Designing a minibinder against an ASCH domain protein

The starting design is an 85-residue helical minibinder that lies across helices and loops of an ASCH domain-containing protein from Pseudomonadota. All structures and changes in binding described here are computed, not measured.

Target sequence: MSASTPVVEAFVAHARAALPQENIGRYKIRTYSSSRAVGDAIIGLILSGEKTGTFSLAAEFDGQPDAIPQVGDYYVITNFDGEPALLYRVTAIEQVQFTGINDEHVQVEGPAARTVAVWRKIHWDYWGAILRAQGREPSETMPVIFQRFELLFPRDR

Starting binder: QSFLSFFLDEEELKRQLEGFIKFLKKILKDPEYLSDFFQERIKSILSRLEEARKSGDPEEMAEAIEEAIEFLFNAQSSSDEDAAQ

The binder's second helix spans two largely nonpolar target patches, one around Ala41 and Leu45, the other around Ala112 and Val118. Its first helix rests by target Ala117 and its fourth by target Ile122. Each trial changes the parent, the best design so far.

What happens on changing binder phenylalanine 23 to leucine, where the ring rests on target Ala41 and Leu45? The change is predicted to impair binding severely. The binder shifts, and its Leu23 meets target Ala112 instead. This parent probably needs the larger ring to stay seated.

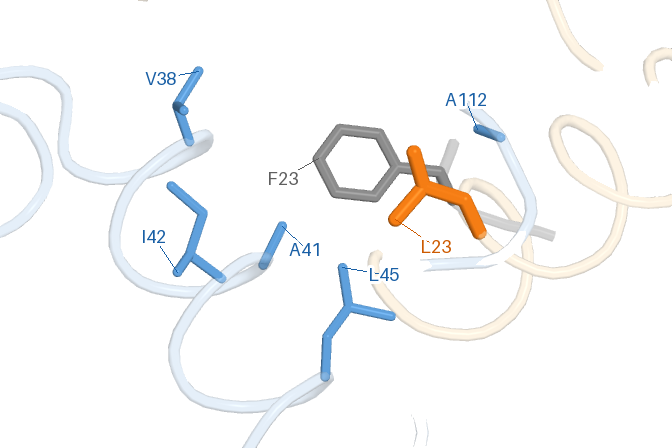
Phenylalanine 23 (gray) to leucine (orange), with target residues including Ala41, Leu45 and Ala112 in blue. The close-ups each come from a single predicted structure, whose polar contacts are dashed; the text counts only contacts that most of the models share.

Binder Ile69 contacts target Lys121 and Ile122, so what follows from isoleucine 69 to leucine? The variant is predicted to bind far more weakly. It has no reliable placement on the target. Since these side chains are equal in size, the position of the branch seems to matter.

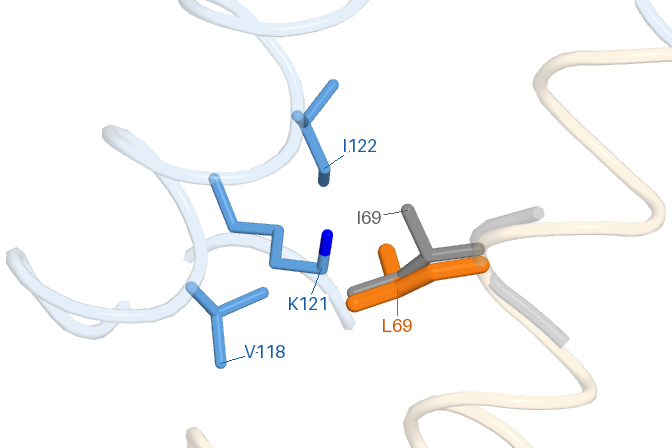
Isoleucine 69 to leucine, beside target Val118, Lys121 and Ile122.

How does binder phenylalanine 20 to leucine fare, replacing a ring set against target Ala112 and Val118? It is expected to reduce affinity sharply, and the binder's placement becomes uncertain. Leucine is still hydrophobic but may leave too much of this space empty.

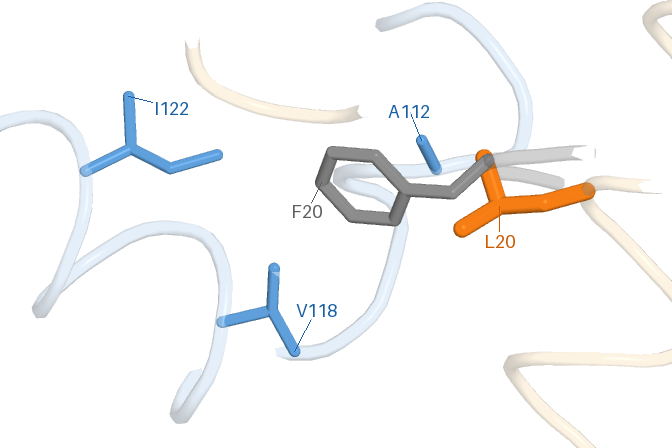
Phenylalanine 20 to leucine, near target Ala112, Val118 and Ile122.

What if the binder combines leucine 8 to phenylalanine, lysine 26 to aspartate and phenylalanine 73 to valine? The old residues touch, respectively, target Thr115 and Ala117; Ala41, Gly44 and Leu45; and Ile122. Together the changes are predicted to impair binding greatly. Binder Phe8 and Asp26 hold no lasting contact, Leu4 loses its partners, and Val73 meets target Asp125. Lost nonpolar packing is a plausible cause, though no single change can be blamed.

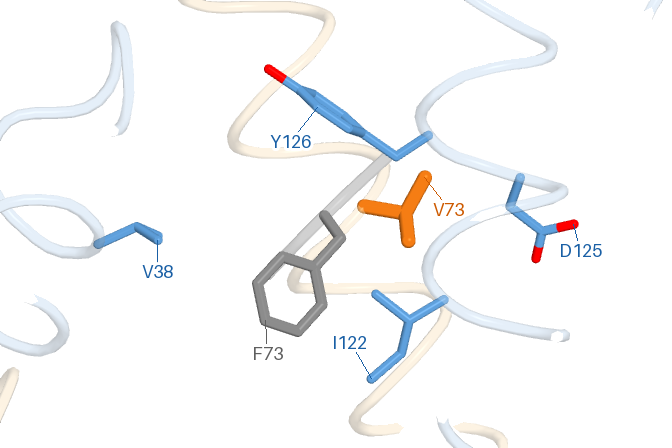
Phenylalanine 73 to valine, with target Ile122, Asp125 and Tyr126.

Does binder phenylalanine 6 to arginine matter, at a first-helix site with no consistent target contact? It is predicted to improve binding, and this variant becomes the parent. Binder Arg6 finds no regular partner either, so contacts do not explain the gain.

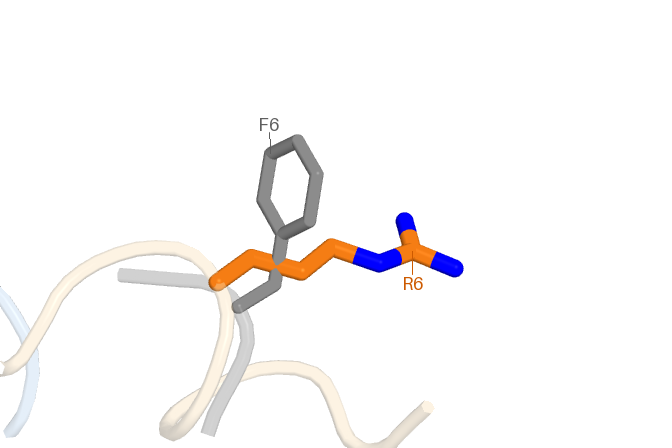
Phenylalanine 6 to arginine, with no target residue close enough to show.

Binder Gln16 hydrogen-bonds to the target's Ala112 backbone and lies against its Thr115 and Val118, so what does glutamine 16 to glutamate do? It is expected to reduce affinity and is not kept. Glutamate retains the packing and bonds to target Thr115 and the backbone of Arg114 and Thr115. Those bonds may not repay the cost of partly burying a charge.

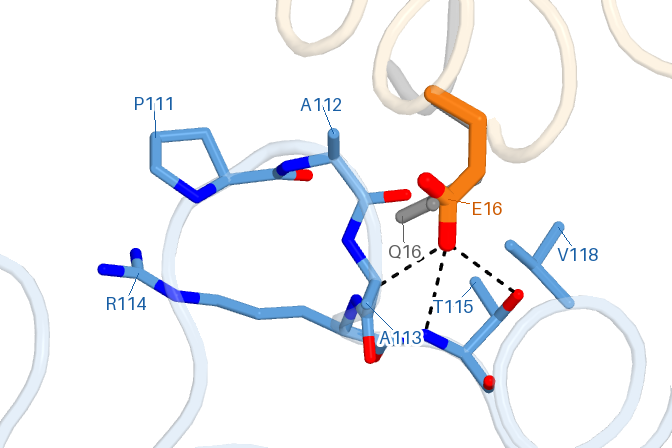
Glutamine 16 to glutamate, by target Ala112, Arg114, Thr115 and Val118.

What comes of binder leucine 4 to phenylalanine, arginine 15 to glutamine and phenylalanine 23 to isoleucine? The leucine contacts target Ala117 and Val118, the arginine grazes Pro111, and the phenylalanine covers Ala41 and Leu45. This design is predicted to bind more weakly. Binder Phe4 adds target Lys121 and the glutamine still grazes Pro111, but binder Ile23 loses target Leu45. Poorer coverage there may contribute, although the changes are not tested separately.

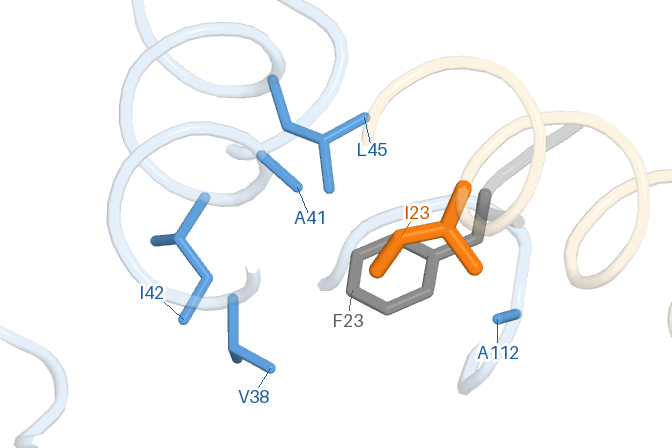
Phenylalanine 23 to isoleucine, with target Ala41, Ile42 and Leu45.

And binder leucine 4 to valine alone, at the contact with target Ala117 and Val118? This is expected to reduce affinity substantially. Valine makes no stable contact and the binder moves, suggesting that the first helix needs a longer side chain to reach this patch.

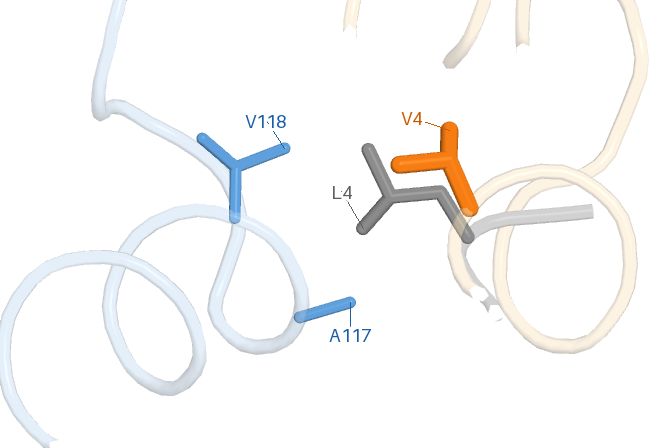
Leucine 4 to valine, opposite target Ala117 and Val118.

In this parent binder Lys26 lies along target Ala41 and Leu45, so how does lysine 26 to methionine compare? The change is expected to enhance affinity and is carried forward. Methionine keeps both contacts and adds target Gly44, while binder Phe23 gains target Val38. An uncharged side chain probably suits this nonpolar surface better.

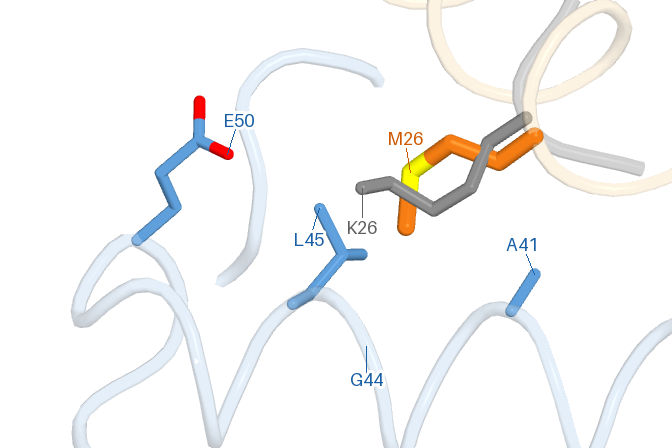
Lysine 26 to methionine, alongside target Ala41, Gly44, Leu45 and Glu50.

What is the effect of binder glutamine 16 to threonine, phenylalanine 73 to valine and serine 79 to glycine? The glutamine bonds to the target backbone at Ala112 and Arg114 and touches Thr115 and Val118, the phenylalanine meets target Ile122, and the serine has no settled partner. The combination is predicted to bind more tightly and becomes the parent. Binder Thr16 keeps only target Val118, binder Val73 spans target Ile122, Asp125 and Tyr126, and binder Gly79 brushes target Ser34 and Ser35. Binder Gln76 also gains a backbone hydrogen bond with target Ser34. The fourth helix may sit better, but the credit cannot be divided.

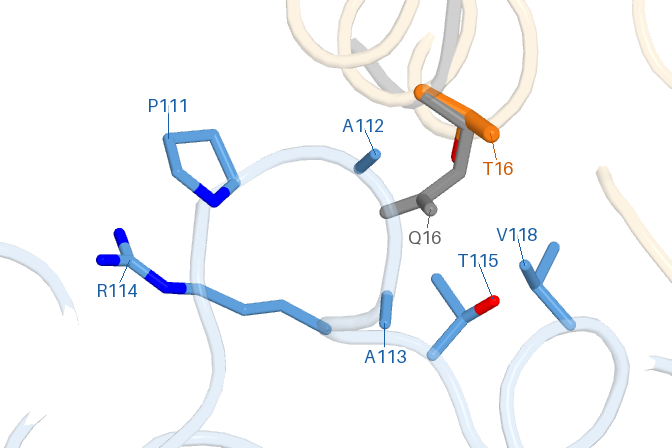
Glutamine 16 to threonine, near target Ala112, Arg114, Thr115 and Val118.

How does the binder respond to phenylalanine 23 to leucine, isoleucine 27 to valine and serine 77 to leucine? The ring covers target Ala41, Ile42 and Leu45, the isoleucine touches Ala37, and the serine skims Tyr126 and Ala129. Predicted binding is about the same, so the parent stays. Binder Leu23 makes only faint contacts, Val27 retains target Ala37, and binder Leu77 settles against target Tyr126, Ala129 and Ile130. That added packing may offset losing the ring, or this parent may depend on it less.

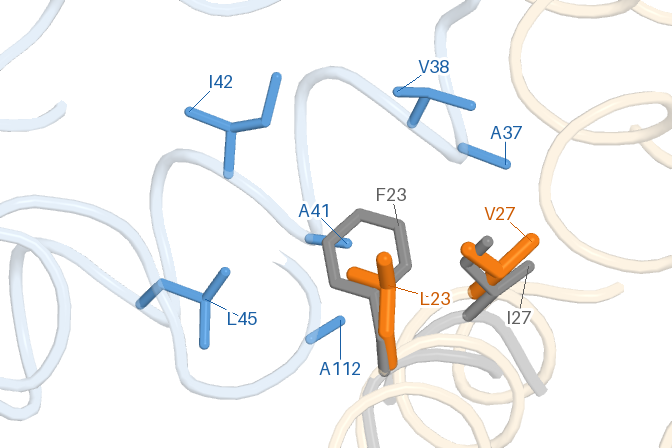
Phenylalanine 23 to leucine and isoleucine 27 to valine, with target Ala37, Ala41 and Leu45.

What about binder alanine 83 to proline, in a tail position with no persistent target contact? Affinity is expected to stay much the same, and the change is set aside. Proline likewise stays unengaged, so stiffening this spot probably has little bearing on the interface.

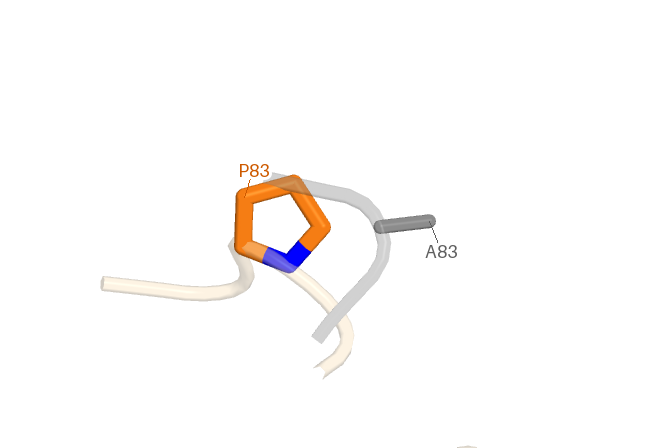
Alanine 83 to proline, with the old binder overlaid on the new pose and no target residue near enough to draw.

Binder Met26 rests on target Ala41, Gly44 and Leu45, so what does methionine 26 to glutamine bring? It is predicted to leave binding essentially unchanged, and methionine stays. Glutamine gives up those contacts, while binder Phe38 regains target Ala37. The earlier gain may therefore owe more to removing lysine's charge than to methionine's packing.

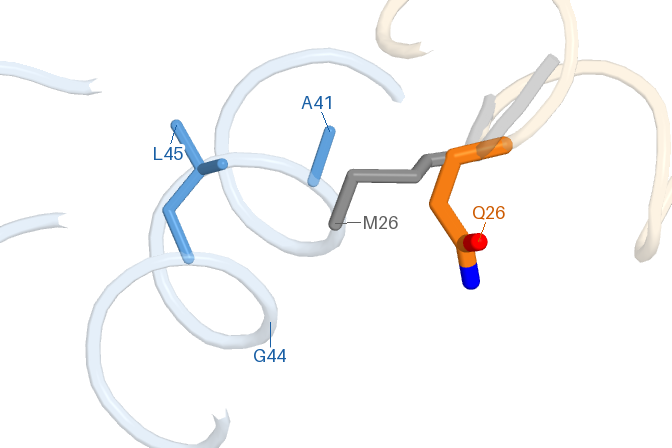
Methionine 26 to glutamine, beside target Ala41, Gly44 and Leu45.

Where do binder glycine 19 to alanine, isoleucine 27 to valine and glutamine 76 to methionine lead? The glycine just reaches target Pro111 and Ala112, the isoleucine meets Ala37, and the glutamine touches Val38 and Tyr126 and bonds to Ser34. The variant is predicted to bind about as tightly as the parent, which stays. Alanine sits more firmly on its two partners, valine adds target Val38, and methionine preserves glutamine's contacts. Binder Glu12 loses target Thr115, perhaps cancelling small gains.

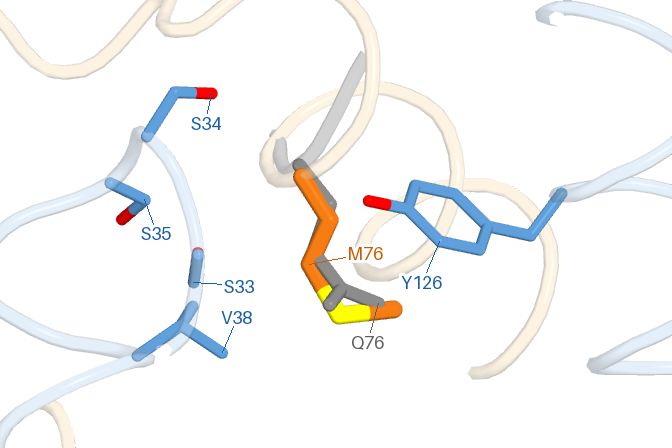
Glutamine 76 to methionine, by target Ser34, Val38 and Tyr126.

What happens when binder glutamine 76 to methionine instead joins valine 73 to leucine and glycine 79 to alanine? The glutamine starts with the same partners, the valine contacts target Ile122, Asp125 and Tyr126, and the glycine brushes Ser34 and Ser35. Expected affinity hardly moves, and the changes are not adopted. Leucine loses target Ile122, alanine rests on Ser34, and binder Asp80 loses its bond to the target's Arg36 backbone. Methionine again preserves the Ser34 hydrogen bond, presumably because a backbone bond needs no particular side chain.

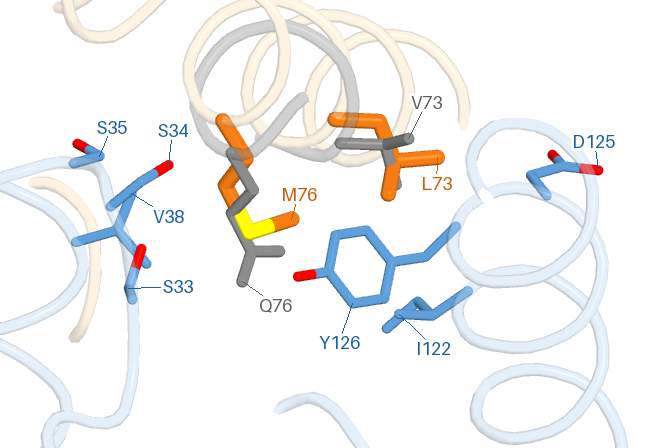
Glutamine 76 to methionine and valine 73 to leucine, with target Ser34, Ile122, Asp125 and Tyr126.

The best design overall carries phenylalanine 6 to arginine, glutamine 16 to threonine, lysine 26 to methionine, phenylalanine 73 to valine and serine 79 to glycine. It is predicted to bind far more tightly than the starting design.

Final binder: QSFLSRFLDEEELKRTLEGFIKFLKMILKDPEYLSDFFQERIKSILSRLEEARKSGDPEEMAEAIEEAIEFLVNAQSSGDEDAAQ

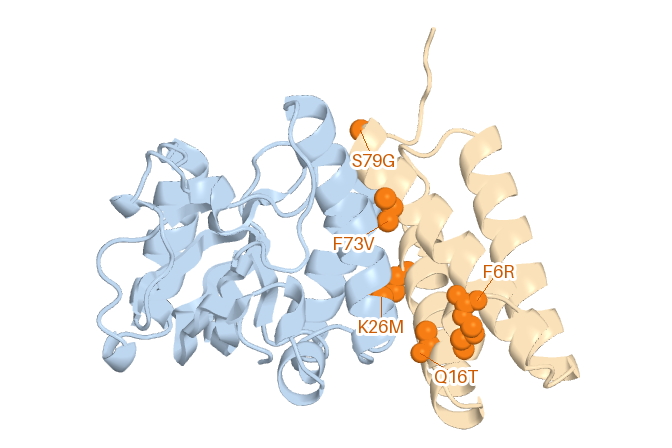
The whole final complex, with the target pale blue, the binder pale orange and side chains that differ from the start as orange spheres.

The predictions favor closely fitted hydrophobic side chains on the binder: leucine's reach at position 4 for target Ala117 and Val118, phenylalanine at 20 for target Ala112 and Val118, and isoleucine at 69 for target Lys121 and Ile122. Over target Ala41 and Leu45, they favor an uncharged residue at binder position 26 and phenylalanine at 23, although leucine there is tolerated in one combination.

Binder Thr16, Val73 and Gly79 are favored as a group, and Arg6 for no evident reason. The modelled interface also keeps a salt bridge from binder Lys22 to target Glu50 and hydrogen bonds to target Ser34 and Arg36. The predictions argue against shrinking or reshaping the hydrophobic anchors, placing glutamate at 16 or a charge at 26, and assuming that extra contacts alone make a better design.